Designing a minibinder against Q56419

The site on the target, the protein with UniProt accession Q56419, poses a problem of mixed chemistry. Its helices and loops place oily side chains among acidic and basic ones, so a binder has to cover nonpolar surface without burying charges that lack a partner.

The target sequence is: MEGRTLEEVQEEVFKRHGVLVPKKELEDLAKALEEAGLLLTEKVEARLKEEEEKLKRERPMRLAGLSYPEGEREARAFLEAFRASYPGEGEEARVLLMPHLEPSRVPEVYGAALAALEKTPPPERIYLVGVAHRPLKEKAAALPVPFQTPFGPALPDLPALQALDALLPFELFNTPLAFREEHSLELPLFFLKGRFPEARVLPLLVARRSPELGEALKVVLRDFPGLLVLAVDLSHVGPRFGDTPLTRTLAEEARRRDLGFLERLAEGEPEAALAFLGANPTRIDGVEVVASLLPLLRERKGKVLAHRLDLEAPTLSAVGAGTLVL

The starting minibinder, 91 residues long, is: SEEPKLRDPEVWYELAEILYEKGDLEKAITALRIALLLNPDDPEALLRLAEAYLKMGKYDEAIKVLEELLKRYPDSPEAKEALELAKKKLE

Structure prediction before any mutation:
């Protein structure tokens, strides 16, 4: 019985990452779990429940000292260095698409986002829409608490979040633990909070296409105007993502696919952008976010400011990142 | 029964924390490796794995993990410090 369960875990890891975990290691750990009994299981559950209760009050920094500096002075210097990595001028954004990939891997793409923010009047609030990297209980979720940053807490816009929740056919505040380590919010928020220290935030995650979210956000934005930020990465290619090893041809195809997608969004044609991607096989991280937010993207024209396909030599894989203003 | 929990990298990470606290570093390392195979871009799990190797005196393994962490997160002062320590201890 447990042998089949462990084989399923082994198979899932192999399918996702191309690595076969030795069955003996899984068996040894499963025996350790059984010998520890309910106490270890109860301790894991209790720890996760404790973290969930903490997340109902605030979301602490998880990537300070890893992806960005912990201290405010150093964090401001970090922002300036990233802005300097993009020599171009920005444009005013009502909608900003920006990455959530590790900033040091795509510095000019984040720099382009900062350039756009320089041209953007300070908003009262920011609708920050990221990609859930952990399962949600619903198609989308929010966490209505302060998110800590080196620039101080990013305060939630509670009235706008409550209005959004009231318009949805599901409970918006549904999966606090999904926010615990969610870098698709934390990394863009660092840049956004650094530039707009007075803006409140609606921290949102999309796990699956939710047309209801886009319709509700269109209504909420009328009463609670603000900056809409799509915090998404683009193509995911290569063995780390279940594809064949990266070649120059596949990298060029991924770059063209990323740019074709962004250009169609820049023409105000989000349905055409989604159709351009087809059904296969380059995973674009932002598809579920774009597909959810169609009412907010239609007929809104803009410009692609930056793009990079970031190569991961050790894994023969790559991730695309871009900056788009609408 | 426990099949969905075994596919969740968070469960393996939290199990590793409990095993680490108990001093069962071998099993903690195994749990962290499974968590990282299920979620390979977790810098906290990479750092904890390196710390477990360091505590066991397995400096070669710690160096490999820390170098991978720094390739993905080059501004981690904790990883840089741990890497320097591991290299000094290996001498």
């Amino acid at each position: 019985m447990e042998g089949r369960t462990l084989e399923e875990v082994q198979e899932e890891v192999f399918k996702r990452h191309g690595v076969l975990v030795p069955k003996k290691e899984l068996e040894d750990l499963a025996k350790a779990l059984e010998e520890a009994g309910l106490l270890l299981t109860e301790k894991v559950e209790a720890r996760l429940k404790e973290e969930e209760e903490k997340l109902k009050r605030e979301r602490p920094m998880r990537l300070a000292g890893l992806s960005y500096p912990e201290g405010e002075r150093e964090a401001r210097a970090f922002l300036e260095a990233f802005r300097a990595s993009y020599p171009g001028e920005g444009e005013e954004a009502r909608v900003l698409l920006m990455p959530h990939l590790e900033p040091s891997r795509v510095p000019e793409v984040y720099g382009a986002a900062l350039a756009a923010l320089e041209k953007t009047p300070p908003p009262e609030r920011i609708y920050l829409v990221g990609v859930a990297h952990r399962p949600l209980k619903e198609k989308a979720a929010a966490l209505p608490v302060p998110f800590q940053t080196p620039f101080g807490p990013a305060l939630p816009d509670l009235p706008a979040l409550q209005a959004l929740d009231a318009l949805l056919p599901f409970e918006l505040f549904n999966t606090p633990l999904a926010f615990r380590e969610e870098h698709s919010l934390e990394l863009p928020l660092f840049f956004l909070k650094g530039r707009f220290p007075e803006a409140r935030v609606l921290p949102l995650l999309v796990a699956r296409r939710s047309p209801e979210l886009g319709e509700a956000l269109k209504v909420v934005l009328r009463d609670f105007p603000g900056l809409l930020v799509l915090a998404v990465d683009l193509s995911h290619v290569g063995p780390r993502f279940g594809d064949t090893p990266l070649t120059r041809t596949l990298a060029e195809e991924a770059r063209r696919r990323d740019l074709g997608f962004l250009e169609r969004l820049a023409e105000g044609e989000p349905e055409a952008a989604l159709a351009f991607l087809g059904a296969n096989p380059t995973r674009i991280d932002g598809v579920e976010v774009v597909a959810s937010l169609l009412p907010l993207l239609r007929e809104r024209k803009g410009k692609v400011l930056a793009h990079r396909l970031d190569l991961e030599a050790p894994t023969l894989s790559a991730v695309g990142a871009g900056t788009l203003v609408l | 029964s426990e099949e969905p929990k075994l596919r969740d990298p968070e469960v393996w990470y939290e199990l590793a924390e409990i095993l680490y606290e108990k001093g069962d570093l071998e099993k903690a390392i195994t749990a962290l490796r499974i968590a990282l195979l299920l979620n390979p871009d977790d810098p906290e799990a990479l750092l904890r794995l390196a710390e477990a190797y360091l505590k066991m005196g397995k400096y070669d393994e710690a160096i490999k993990v820390l170098e991978e962490l720094l390739k993905r997160y080059p501004d981690s002062p904790e990883a840089k410090e741990a890497l320097e320590l591991a290299k000094k201890k290996l001498e």

Every structure and every effect on binding described here comes from computation, not experiment. Each trial mutates the incumbent, the best design so far. Residues belong to the binder unless marked as the target's.

What verdict would you give E10L + R72L for binding the target? Favourable; predicted binding goes up, and this becomes the incumbent. Leucines replace charged residues in helices 2 and 5, which could make those surfaces easier to bury. However, neither this variant nor the starting design can be placed reliably on the target, so no contacts explain the gain.

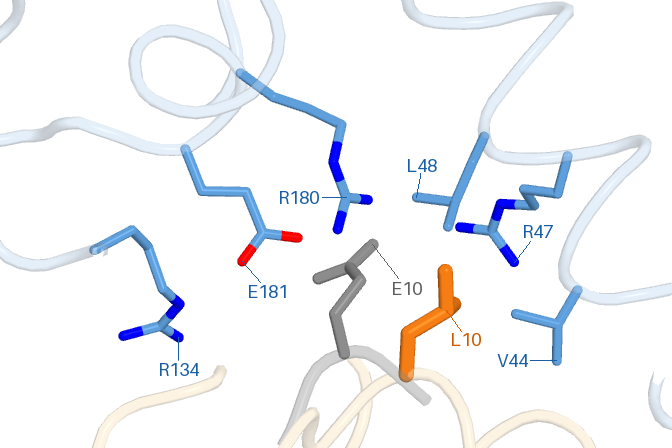
E10L is shown with the old side chain gray, the new one orange, and target V44, R47, L48, R134, R180 and E181 blue. Throughout, dashed lines are the polar contacts of just the one model drawn; a bond that most other predictions lack is treated as absent in the text.

Does binding survive D41E + E44L intact? No, it is predicted to weaken, and the incumbent stays. The pair lengthens an acidic loop residue and swaps an acid in helix 4 for leucine. The binder's placement is still uncertain, leaving the cause open.

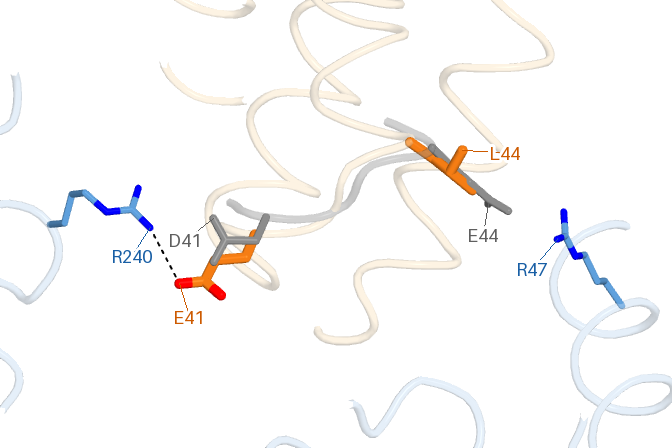
D41E + E44L is shown with target R47 and R240.

Is E44L + M56K + E78K a good idea or a bad idea for binding? A good idea; predicted affinity rises sharply, and all three are carried forward. The binder now takes a definite position. L44 rests against target R62 and L66. K78, in helix 6, forms a salt bridge with target E70 and hydrogen bonds with the backbone of target A64 and G65. K56, in helix 4, has no lasting contact. Removing two acids may ease the approach to this target loop, which carries its own acid, but no single mutation can take the credit.

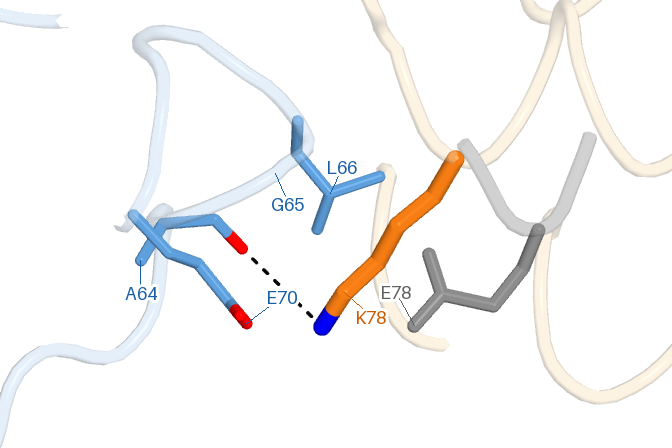
E78K is shown with target A64, G65, L66 and E70.

Does the K88E + K89E variant gain or lose affinity compared with the incumbent? Neither; computed affinity is about the same, and the mutations are not kept. These helix 6 positions make no steady target contact before or after, which probably explains why reversing their charges matters so little.

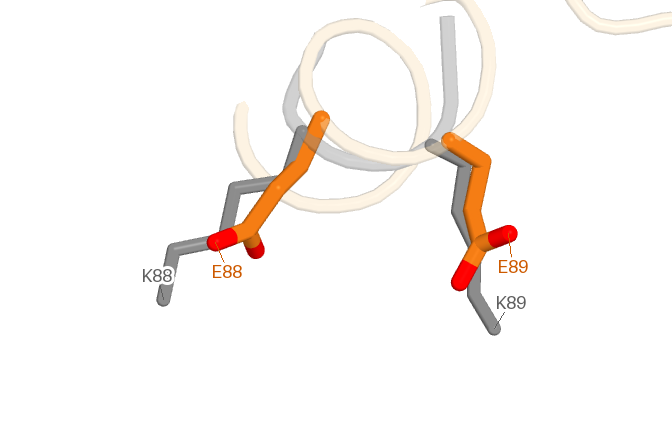
K88E + K89E is shown with no target residue near enough to draw.

What is your verdict on D41E alone? Neutral; modelled binding is flat, and the incumbent stands. D41 already forms a salt bridge with target R240. The longer glutamate keeps it and adds another with target R105, but also comes near target E312. The added attraction and repulsion may cancel.

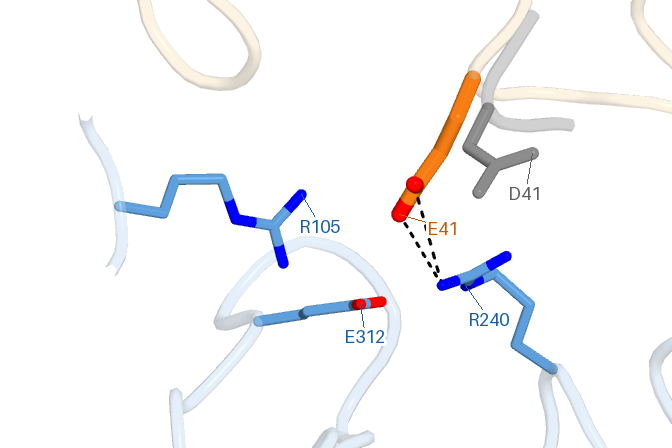
D41E is shown with target R105, R240 and E312.

Does binding come through V11T + P74D intact? No, it is predicted to weaken greatly, and the pair is dropped. In the incumbent, V11 in helix 2 only grazes target V44, while the loop residue P74 lies against target S104 and R105. The variant has no reliable placement at all. Losing proline's rigidity and packing is a plausible cause, though the more polar residue at 11 may contribute.

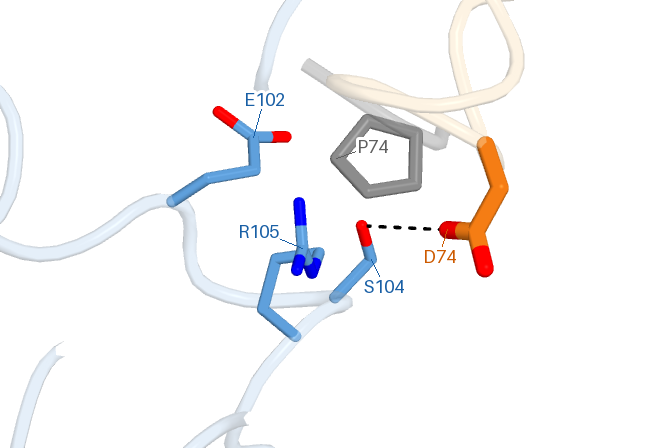
P74D is shown with target E102, S104 and R105.

How about D41E + L90K: good or bad for binding? Good; expected affinity rises, and this is the new incumbent. E41 retains the salt bridge with target R240 and sits near target E312, while L38 gains contact with target E12. Since D41E alone is neutral on the same background, L90K appears to make the difference, by itself or together with E41. Yet position 90, in helix 6, has no steady contact in either form, so the reason is unclear.

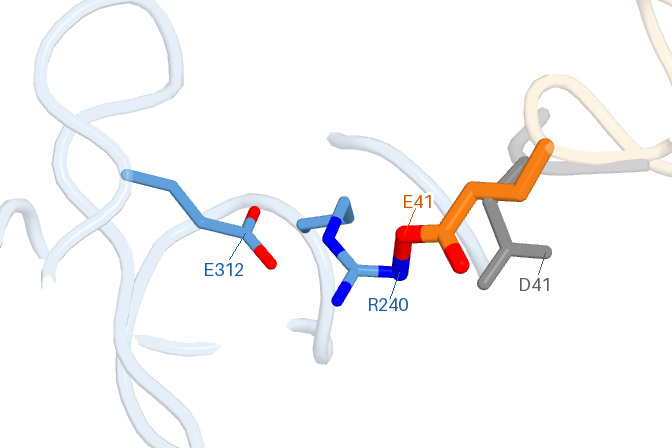
D41E is shown with target R240 and E312.

Does K5H + R33A gain or lose affinity against the incumbent? By prediction it probably loses, and it is set aside. K5 in helix 1 and R33 in helix 3 form salt bridges with target E45 and E25, respectively. Both bridges disappear: histidine merely brushes target T41, alanine meets target V13, and the binder shifts. The two charge pairs may help hold its orientation.

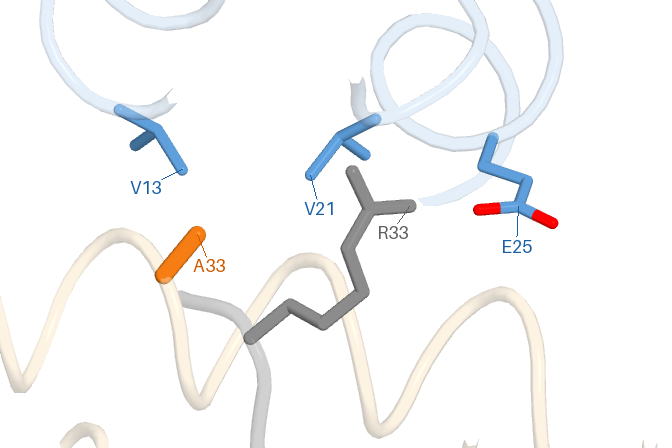
R33A is shown with target V13, V21 and E25.

How would you judge L10F + E81K? Unfavourable; predicted binding goes down, and the incumbent remains. L10 touches target L48 and R134, and phenylalanine extends this to target R180 and E181. Elsewhere, though, K5 loses its bridge to target E45, and E14 its packing against target R47. Position 81, in helix 6, has no steady partner either way. The larger ring may disturb the surrounding fit.

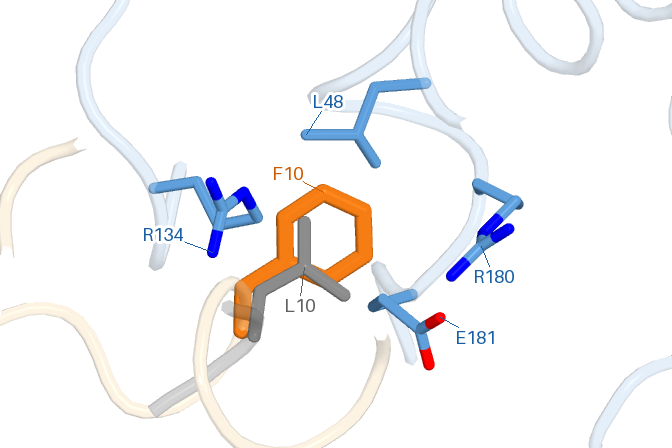
L10F is shown with target L48, R134, R180 and E181.

Does binding survive L85E intact? Not quite; it weakens slightly in the model, and the mutation is not kept. Neither side chain engages the target steadily, so contacts do not explain the dip. The leucine might help support helix 6 within the binder.

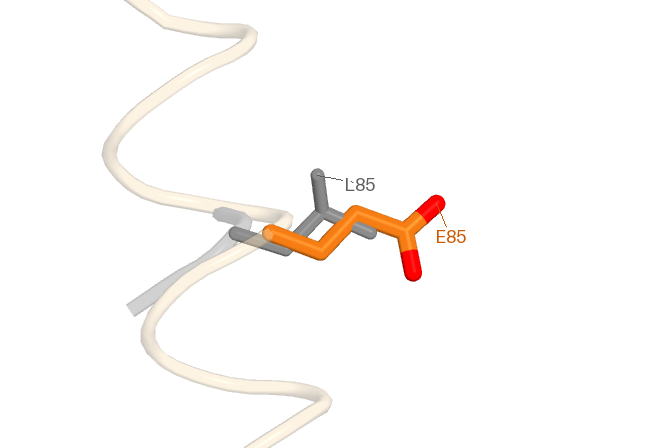
L85E is shown with no target residue close enough to include.

Is L10F by itself a good idea or a bad one? A bad one; computed binding drops, so the incumbent keeps its leucine. The ring holds on to target R134 and reaches target E181 but gives up target L48, and E14 again loses its packing against target R47. In this background, the smaller, more flexible leucine seems to fit better.

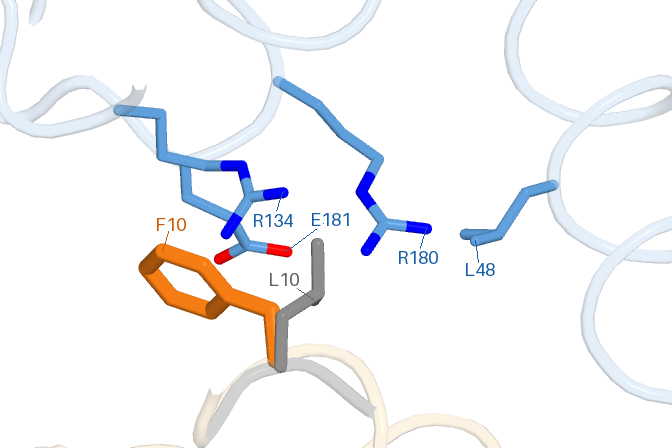
L10F alone is shown with target L48, R134, R180 and E181.

Does P4T + L10F + D75Y gain or lose affinity relative to the incumbent? It gains predicted affinity, and all three mutations are carried forward. The loop residue D75 hydrogen bonds with target S104, whereas Y75 lies against target S67, Y68, P69 and F78, a ring-rich patch suited to an aromatic side chain. Neighbouring S76 gains a backbone hydrogen bond with target L66. Position 4, in helix 1, has no lasting contact, and F10 again trades target L48 for target E181. Because L10F alone is unfavourable, the gain depends on the other mutations. Tyrosine is the likelier source, although it is not tested alone.

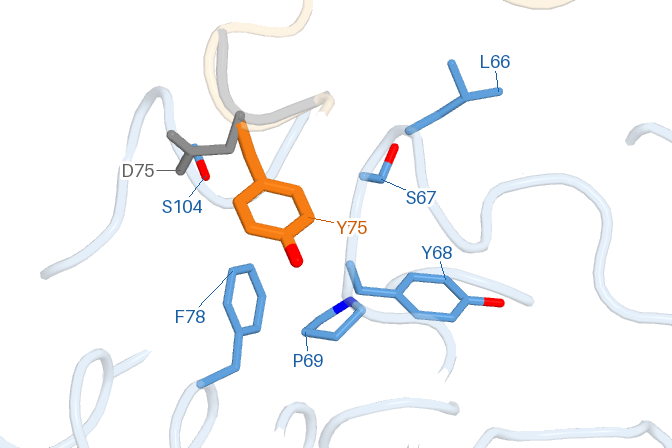
D75Y is shown with target L66, S67, Y68, P69, F78 and S104.

What verdict fits L38D + Y73H? Neutral; predicted binding is flat, and the incumbent holds. In helix 3, D38 turns a glancing contact with target R16 into a salt bridge. The loop residue H73 keeps tyrosine's contact with target E102 and adds a hydrogen bond. Losses elsewhere, including the bridge from K5 to target E45, may offset these gains, as may the cost of pulling polar groups out of water.

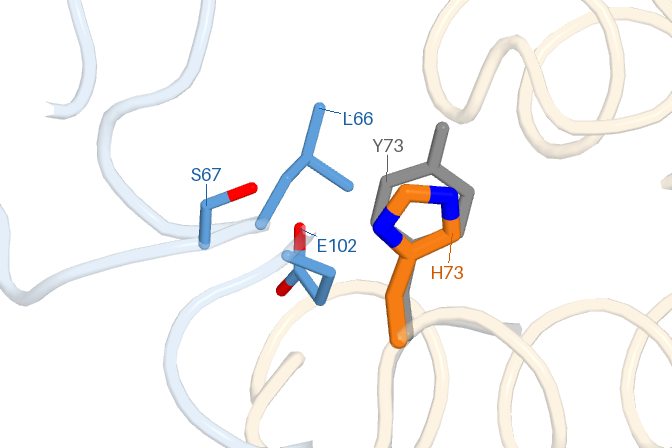
Y73H is shown with target L66, S67 and E102.

Does binding stay intact with V11Y? Yes, it is about unchanged in the model, and the mutation is not adopted. V11 has no steady contact in this incumbent, while tyrosine hydrogen bonds with target T41 and leans on target V44. Meanwhile S76 loses its backbone hydrogen bond with target L66, so the exchange may be roughly even.

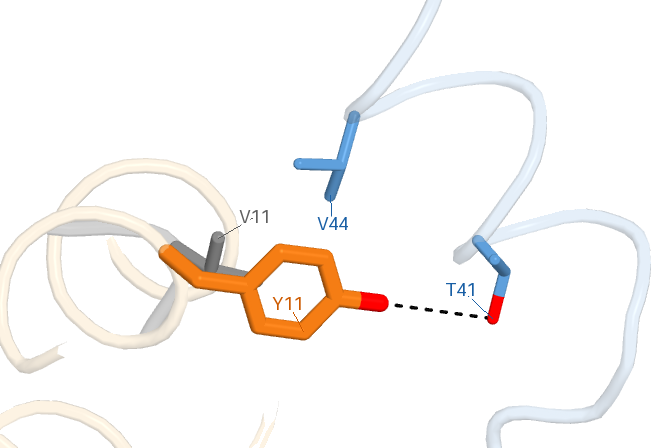
V11Y is shown with target T41 and V44.

The best design overall carries P4T + E10F + D41E + E44L + M56K + R72L + D75Y + E78K + L90K. It has a confidently modelled interface and is predicted to bind far better than the start.

Its sequence is: SEETKLRDPFVWYELAEILYEKGDLEKAITALRIALLLNPEDPLALLRLAEAYLKKGKYDEAIKVLEELLKLYPYSPKAKEALELAKKKKE

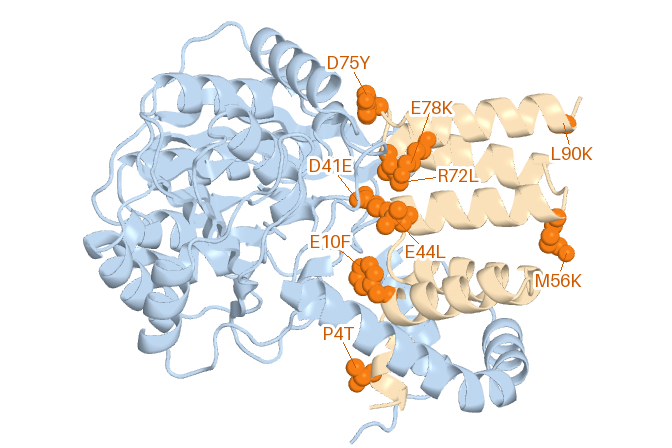
The whole final complex is shown with the target pale blue, the binder pale orange, and side chains that differ from the start as orange spheres.

The predictions favour a binder that grips the target loop from R62 to E70. The best design does so with leucine at 44, an aromatic ring at 75, and hydrogen bonds from S76 and K78 to the target backbone, with proline retained at 74. Nonpolar W12, L15, I18 and I34 cover the target's helical L29, L33, L40 and V44. Charges are matched around these patches: basic residues at 5 and 33 face target E45 and E25, while acids at 8, 14, 21 and 41 meet target arginines.

The predictions argue against changing V11 and P74 together to polar residues, and probably against removing both positive charges at 5 and 33. At position 10 they prefer leucine in the only direct comparison, even though the best design carries phenylalanine. They also give little reason to add a salt bridge or hydrogen bond for its own sake, since a new contact can come at the expense of an existing one.